# Reading a Helical Minibinder Against a DRBM Domain, Change by Change

Our target is a DRBM domain-containing protein from the fungus Tulasnella calospora, and our binder is a 93-residue minibinder.

Target sequence: MEGQRFFMTMHNMQQKQIIMYREEQHERGPSNAPEWEIWIHVSAVNTTLGYNNIANQSFWQRASQKQQARDLVARQVLLALGVNPYEIQ

Starting binder sequence: SENYSPEIKAEIKEILENQLSSIPEFIELEKGEDVSVEPSRNSTIQFFYQIKSDLKDDEGVDAEIFDEIAEEFKGASAQEMADILEKYLKKLQ

A model of the two together, with the target as the first chain:
Amino acid sequence: MEGQRFFMTMHNMQQKQIIMYREEQHERGPSNAPEWEIWIHVSAVNTTLGYNNIANQSFWQRASQKQQARDLVARQVLLALGVNPYEIQ
Amino acid sequence: SENYSPEIKAEIKEILENQLSSIPEFIELEKGEDVSVEPSRNSTIQFFYQIKSDLKDDEGVDAEIFDEIAEEFKGASAQEMADILEKYLKKLQ
């Protein structure tokens, strides 16, 4: 599932305690054609590792699939951290 | 080894393999002074719940395997987490 690589990268960074965040979800539109709005609220970044300090910043994205919306917002978070999301595994 | 379509099964395998590959870094966290693996384990448990929720909402798939893994992860050491992931990967063969 290629559409999850940014989210999986962001999750792996949280597992390593590089970043802390919480997610907020909103379902929009009619139930038979939902649009998902996913928010990521960053609470902390390990500042000793050289990442941009985006603590207390929030990011959001929308997509027709929840997984896609989450992956798009994860991309924004990675870029804000100063990470090239296309070069991270 | 379940009712999952081949595409969904491959997706679940990819997710579990990714999580298994992260275990060496969990072991490094356990070596750190005053560092607990518990926050990292808890975030992984929540990740599995999020993936299950995504599969249900986006694909209509009830991936109970993630509930089972999350339950087994509670209180697990880093090595136990690896053993659990390998067990479920074998079941998906």

The site is mostly one target helix, carrying F7, M8, H11, N12, Q14, Q15 and K16, with Q17 just beyond it. A second patch holds Q65, K66, Q67 and R70, and M1, Q4, M20, E23 and W36 complete the surface. It mixes greasy side chains, amides and positive charge.

The binder answers with two helices and the loop between them. On helix 1, E11 hydrogen-bonds to target Q4 and Q67, and E25 pairs with K16. On helix 2, F47 rests against F7, M8 and H11, while D54, D57 and D58 face the K66 patch.

Every structure and every outcome here comes from a prediction model; nothing has been measured. Each mutant is compared with the parent sequence, meaning the best-scoring design so far, and replaces it only by scoring above it.

## 1. E11G, P39S, F47E

The mutant with E11G, P39S and F47E scores far below the parent sequence, which stays. E11 gives up a side chain that hydrogen-bonds to Q4 and Q67; P39, at the start of helix 2, only grazes Q17. F47 sits against F7, M8 and H11, and a charged glutamate probably suits that greasy spot badly. The model settles on no clear placement for the mutant, so the three changes can't be separated.

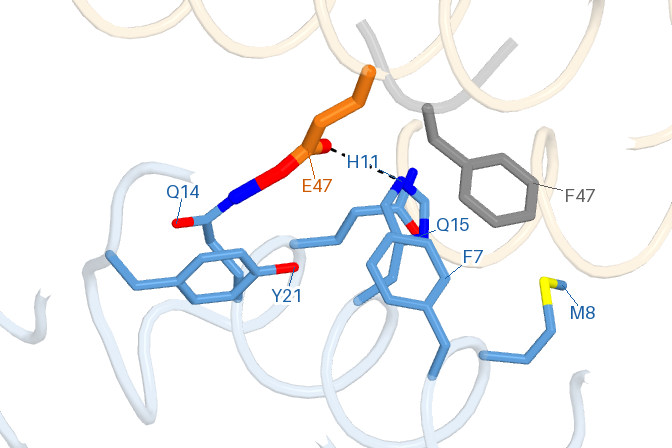
Close-up of F47E, with the old side chain gray, the new one orange and target residues F7, M8, H11, Q14, Q15 and Y21 blue. Only one of the repeated predictions is pictured each time, with dashes for its possible hydrogen bonds; some don't hold up in repeat predictions, and the text doesn't count them.

## 2. E14Q, F26Y, D57N

Now E14Q, F26Y and D57N together: this mutant is predicted to bind much more weakly, and the parent sequence stays. In the parent, E14's side chain hydrogen-bonds to the backbone of M1, F26 lies against Q15, and D57 touches W36 and forms a salt bridge with K66. Asparagine has no charge to offer K66, which may contribute. Without a reliable pose, the blame remains shared.

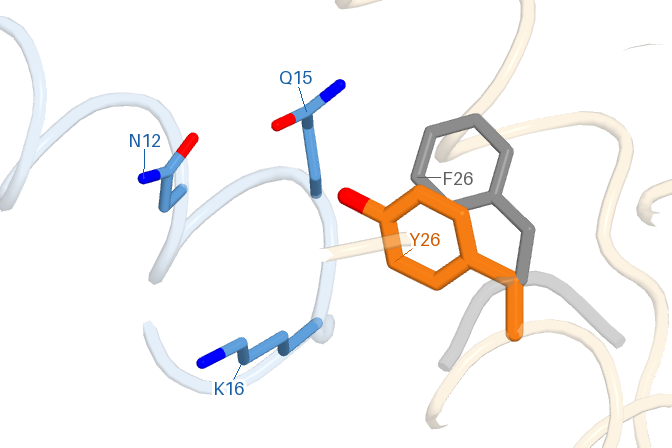
Close-up of F26Y beside target residues N12, Q15 and K16.

## 3. F26R, F47N, D54Q

With F26R, F47N and D54Q, the mutant is expected to be a far weaker binder, so nothing carries forward. F26 covers Q15 from helix 1. On helix 2, F47 covers F7, M8 and H11, and D54 pairs with K66 and R70. The set swaps two aromatic rings for polar groups and removes a negative charge facing two positive ones, a plausible reason for the drop. The new contacts can't be read with confidence.

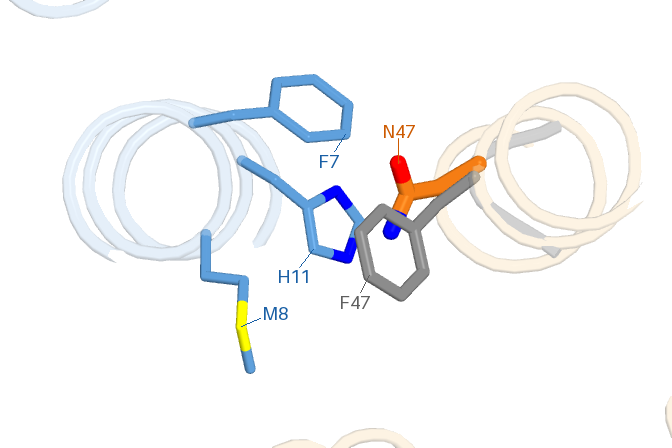
Close-up of F47N, laid onto the earlier design's pose, with target residues F7, M8 and H11.

## 4. I51M

I51M, a single change on helix 2, scores above the parent sequence and becomes the new parent. Both side chains make only light contact with Q4 and F7. Elsewhere, E11 loses its hydrogen bonds to Q4 and Q67, and E25 loses its salt bridge with K16. The listed contacts therefore don't explain the gain; methionine's longer, more flexible chain may simply fit better here.

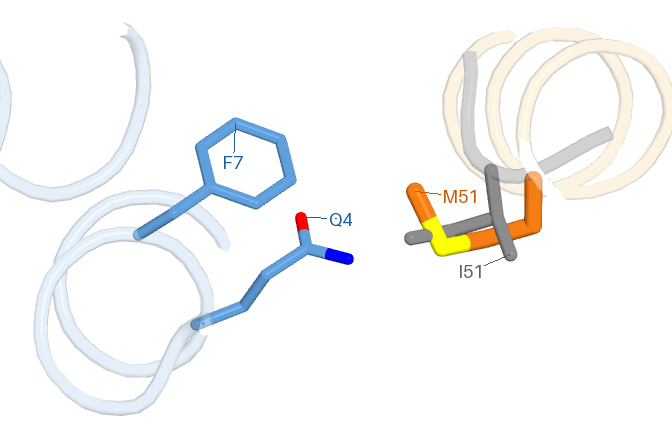
Close-up of I51M with target residues Q4 and F7.

## 5. L29T, S43H, Q50W

L29T, S43H and Q50W make a mutant predicted to bind far worse than the parent sequence, which is kept. L29, late in helix 1, lightly touches Q15 and Q17. S43 is small and sits against Q14; Q50 hydrogen-bonds to E23 and lies along R70. Histidine and tryptophan are much bulkier than the residues they replace, so crowding is one possible cause. The pose is too uncertain to confirm it.

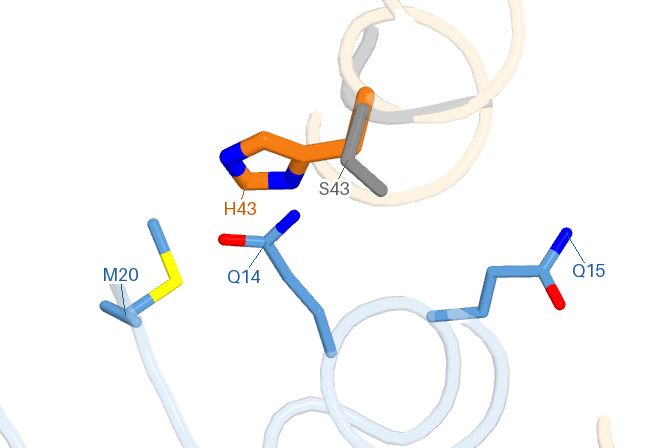
Close-up of S43H, laid onto the earlier design's pose, with target residues Q14, Q15 and M20.

## 6. E25D, S40Q, F47E

Take E25D, S40Q and F47E: the mutant scores far below the parent sequence and is dropped. E25 lies against K16, and aspartate keeps the charge on a shorter chain. S40's side chain hydrogen-bonds to Q17 and to the backbone of Q15. F47 again meets F7, M8 and H11, where glutamate's charge looks out of place. F47E also appeared in the first mutant, but neither group isolates it.

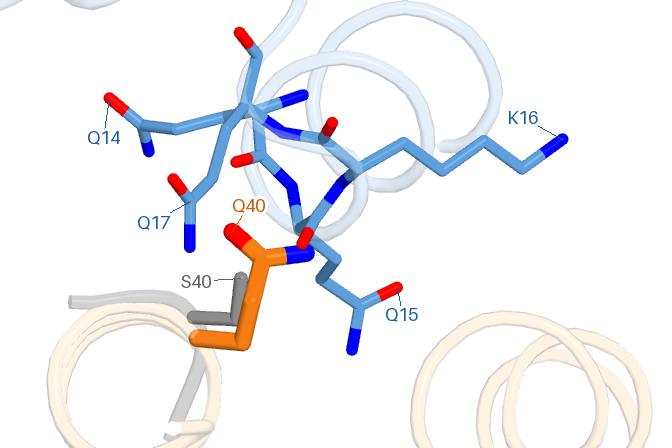
Close-up of S40Q, laid onto the earlier design's pose, with target residues Q14, Q15, K16 and Q17.

## 7. E11Q, P24R, S36D

The mutant carrying E11Q, P24R and S36D is predicted to bind more tightly, and all three changes carry forward. Q11 stays lightly against M1 but leaves Q4. Position 24 has no lasting target contact before or after, and position 36, in the loop, keeps its backbone hydrogen bond to Q17. Nearby, Q19 gains a hydrogen bond to N12, and S22 gains contact with N12 and a hydrogen bond to K16; D54 loses its salt bridge with K66. Those helix 1 gains may help, but no single change earns the credit.

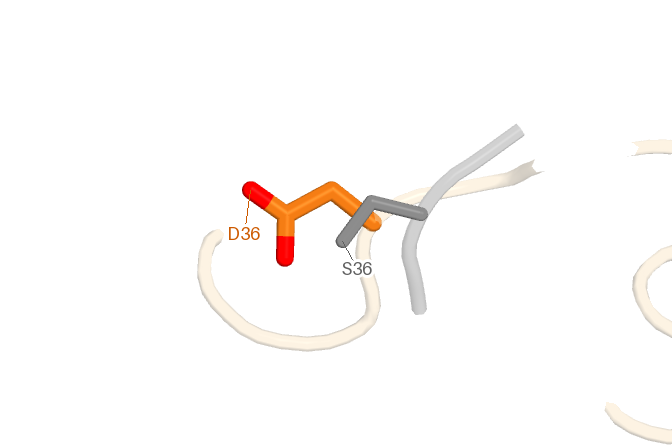
Close-up of S36D, with no target residue close enough to be drawn.

## 8. Q11E, P39I, M51I

Q11E and M51I restore two starting residues, and P39I is new; this mutant scores below the parent sequence, which stays. E11 presses against M1, and I39 gains contact with Q17 and M20. I51 meets M1, whereas M51 meets F7. S43 gains hydrogen bonds to H11 and Q14, while S40 loses one to Q17. Losing methionine's reach to F7 may matter, since the reverse change helped by itself.

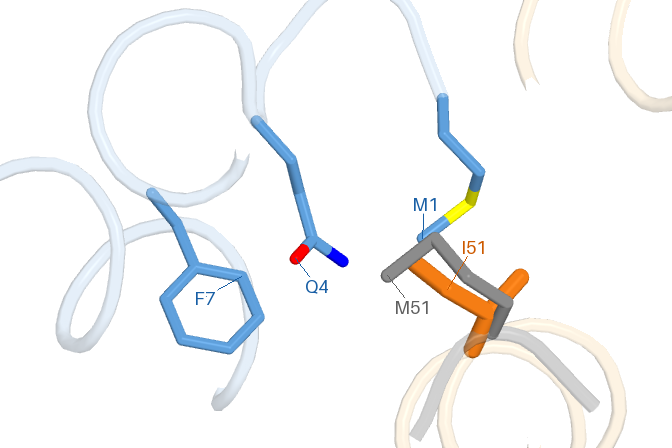
Close-up of M51I with target residues M1, Q4 and F7.

## 9. E59Y

E59Y, alone on helix 2, scores level with the parent sequence and isn't carried forward. Neither side chain holds a lasting contact with the target. S22 gains a hydrogen bond to N12 and S53 gains one to K66, while Q50 lets go of F7. A residue that doesn't engage the target would be expected to matter little.

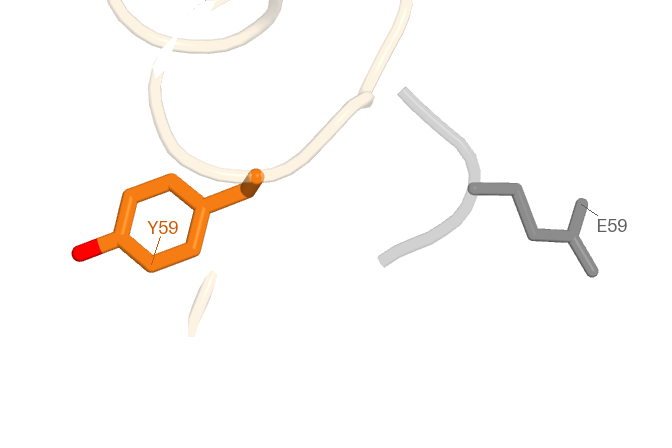
Close-up of E59Y, with the old binder laid onto the new pose and no target residue close enough to be drawn.

## 10. E14S, S43Q, M51A

For E14S, S43Q and M51A, the prediction is much weaker binding, and the parent sequence stays. E14 lightly touches M1, S43 sits against Q14, and M51 covers F7. Alanine is too short to replace much of methionine's greasy surface, a likely part of the loss. The mutant's own contacts are unclear, and the other two changes may contribute.

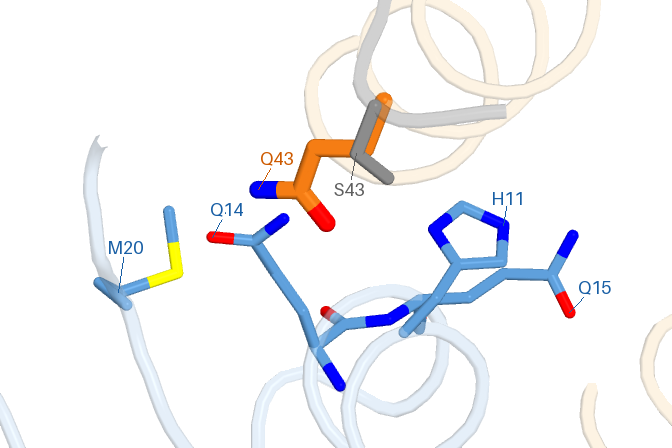
Close-up of S43Q with target residues H11, Q14, Q15 and M20.

## 11. E2D, T44I, Q50M

E2D, T44I and Q50M give a mutant expected to be a far weaker binder, so the parent sequence remains. Residue 2, near the binder's start, makes no lasting contact either way. I44 still lies against Q15 but loses threonine's hydrogen bond. M50 touches F7 and R70 but gives up the hydrogen bond to E23. Two polar partners go unanswered, which may explain part of the drop; contacts from Q19, S22 and S43 disappear too.

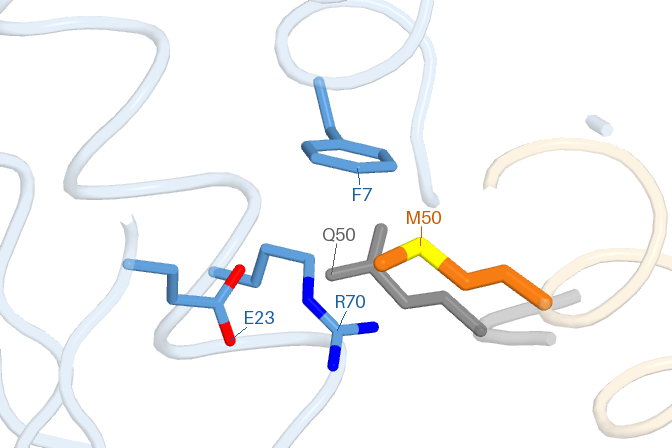
Close-up of Q50M with target residues F7, E23 and R70.

## 12. F47L

F47L is tested by itself, and it binds worse in the prediction; the parent sequence keeps its phenylalanine. L47 still touches F7, M8 and H11, so the same neighbors remain. Leucine lacks the flat aromatic ring, which probably covers this patch better. N18 also loses contact with M8, and D54 loses a hydrogen bond to Q4.

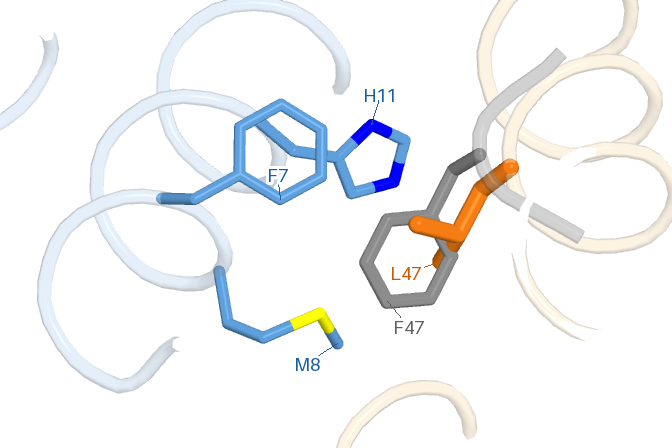
Close-up of F47L with target residues F7, M8 and H11.

## 13. E25A, L29F, F47A

The mutant with E25A, L29F and F47A scores far below the parent sequence and goes no further. E25 forms a salt bridge with K16, L29 lies against the same lysine, and F47 covers F7, M8 and H11. Alanine offers neither E25's charge nor F47's bulk, so both losses could hurt. No dependable pose shows how the mutant sits.

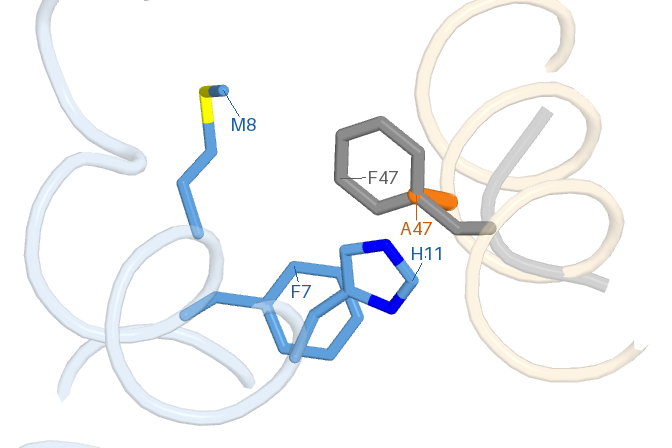
Close-up of F47A, laid onto the earlier design's pose, with target residues F7, M8 and H11.

## 14. D34E

D34E, in the loop, leaves the predicted binding essentially unchanged, and the parent sequence stays. Neither acid holds a lasting target contact, and the charge is the same, which fits the flat result. D54 gains a hydrogen bond to Q67, without visible benefit.

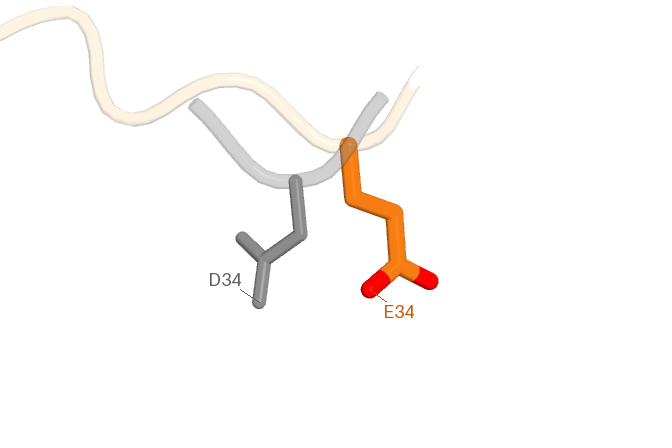
Close-up of D34E, with no target residue close enough to be drawn.

## 15. E25S, F26L, L29F

Three helix 1 changes, E25S, F26L and L29F, produce a mutant predicted to bind much worse; none is kept. S25 only brushes K16 and has no charge for a salt bridge. L26 loses F26's light contact with Q15, K16 and Q17, and F29 loses L29's contact with K16. S22 also releases N12 and K16. This edge of the interface appears to loosen as a whole, so the cause stays shared.

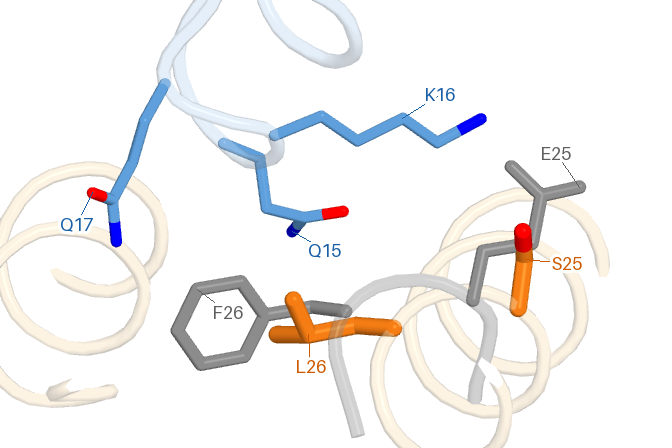
Close-up of E25S and F26L with target residues Q15, K16 and Q17.

## 16. T44F, Q50L, D54E

T44F, Q50L and D54E together score far below the parent sequence, which holds its place. F44 lies against Q15 without T44's hydrogen bond, and L50 keeps F7 but loses E23. E54 keeps its hydrogen bond to Q4 and its salt bridge with R70, yet no longer rests against Q67. Contacts gained by P39 and S43 don't make up for this. Lost polar pairing is a reasonable suspect, though not an isolated one.

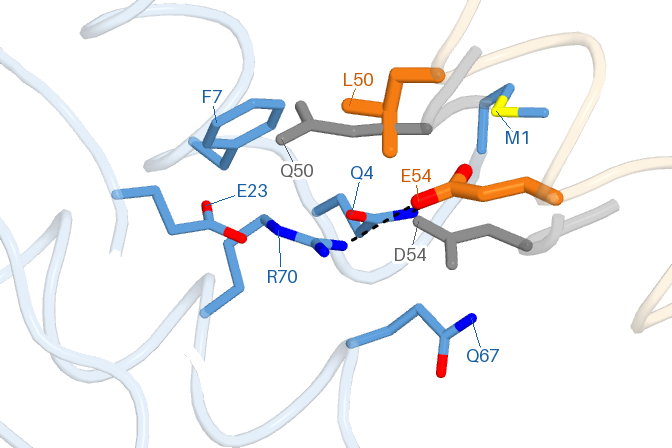
Close-up of D54E and Q50L with target residues M1, Q4, F7, E23, Q67 and R70.

## 17. Q50M

Here Q50M stands alone, and the mutant is expected to be a weaker binder; Q50 stays. M50 keeps F7 and gains contact with R70, but the hydrogen bond to E23 is gone. Methionine can't replace that polar link, a likely reason for the loss.

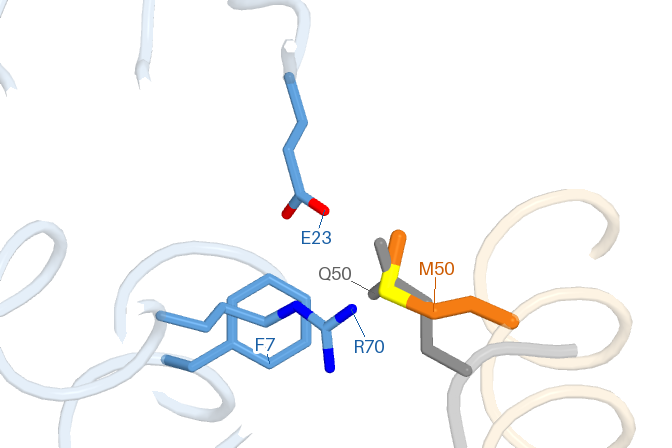
Close-up of Q50M with target residues F7, E23 and R70.

## 18. P39I, S40G, E59Y

With P39I, S40G and E59Y, the mutant is predicted to bind better than the parent sequence, and all three changes carry forward. I39 now lies firmly against Q17. G40 gives up S40's hydrogen bonds and only skims Q15. Y59 hydrogen-bonds to Q65 and Q67, contacts it lacked when tested alone. Q11 also gains a hydrogen bond to Q67, though I15 leaves M1 and Q50 leaves F7. The new contacts may outweigh the lost ones, but the credit belongs to the group.

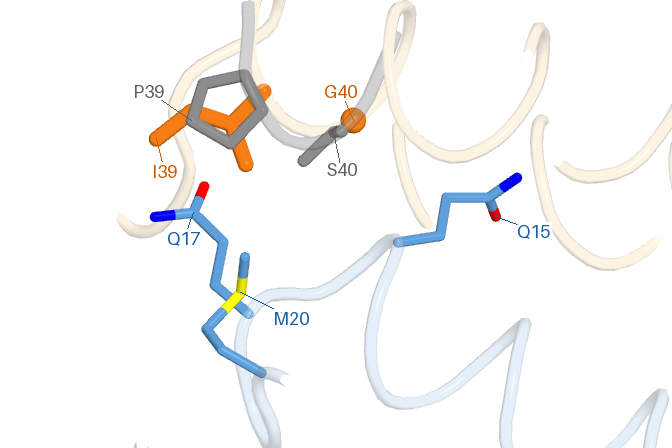
Close-up of S40G and P39I with target residues Q15, Q17 and M20.

## 19. Q11R, G40R, D58Q

Q11R, G40R and D58Q yield a mutant that scores far below the parent sequence, so they are set aside. Q11 touches M1 and hydrogen-bonds to Q4 and Q67; G40 lies lightly by Q15. D58 contacts Q65 and K66, and its side chain hydrogen-bonds to the backbone of K66 and Q67. The set adds two positive charges and removes a negative one on a site already rich in lysine and arginine, which may be unfavorable. The pose is too unsure to say more.

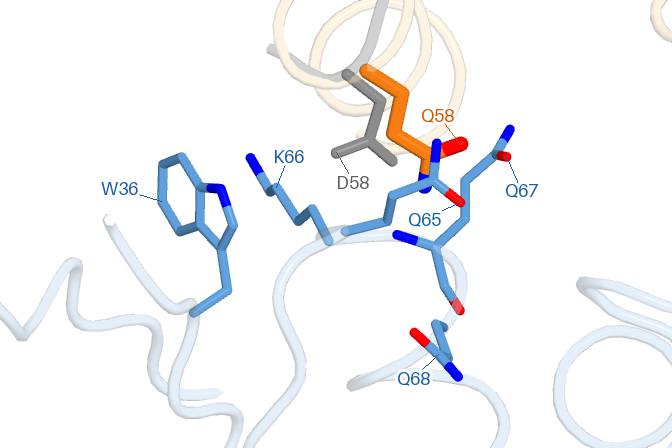
Close-up of D58Q, laid onto the earlier design's pose, with target residues W36, Q65, K66, Q67 and Q68.

## The final design

The best design is the parent sequence from mutant 18. It carries E11Q, P24R, S36D, P39I, S40G, I51M and E59Y, and is predicted to bind far more tightly than the start.

Final binder sequence: SENYSPEIKAQIKEILENQLSSIREFIELEKGEDVDVEIGRNSTIQFFYQMKSDLKDDYGVDAEIFDEIAEEFKGASAQEMADILEKYLKKLQ

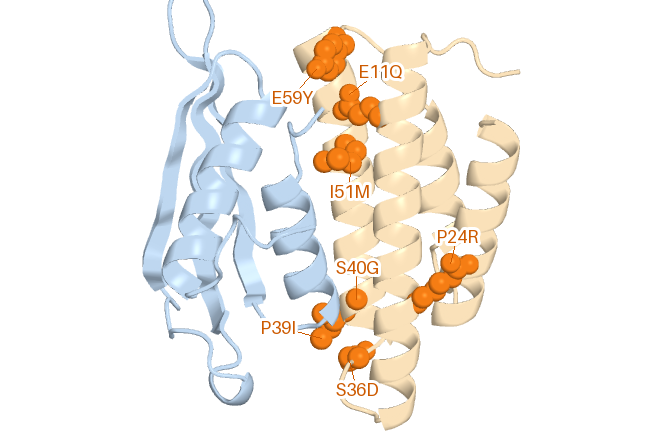
The whole final complex, with the target pale blue, the binder pale orange and the side chains that differ from the start shown as orange spheres.

## What this target wants from a binder

The predictions favor an aromatic side chain at 47, against target F7, M8 and H11. Leucine alone is worse there, and the groups containing alanine, asparagine or glutamate do far worse. At 51, they favor methionine near Q4 and F7: it beats isoleucine in a direct test.

At 50, glutamine beats methionine when tested alone, so a greasy swap is best avoided, even though Q50 has no listed contact in the final pose. Threonine at 44, hydrogen-bonded to Q15, also looks worth keeping, but its replacements were only tried in groups.

Acids at 25, 54, 57 and 58 suit target K16, K66 and R70. Every group that alters one fares far worse, including those with E25D and D54E, yet none isolates the acid. L29 carries the same doubt.

Glutamine at 11, isoleucine at 39, glycine at 40 and tyrosine at 59 belong to winning groups, so their separate worth is unknown; tyrosine at 59 changes little alone. The safest course is to keep the greasy center and the acidic edge, and to test the remaining changes one at a time.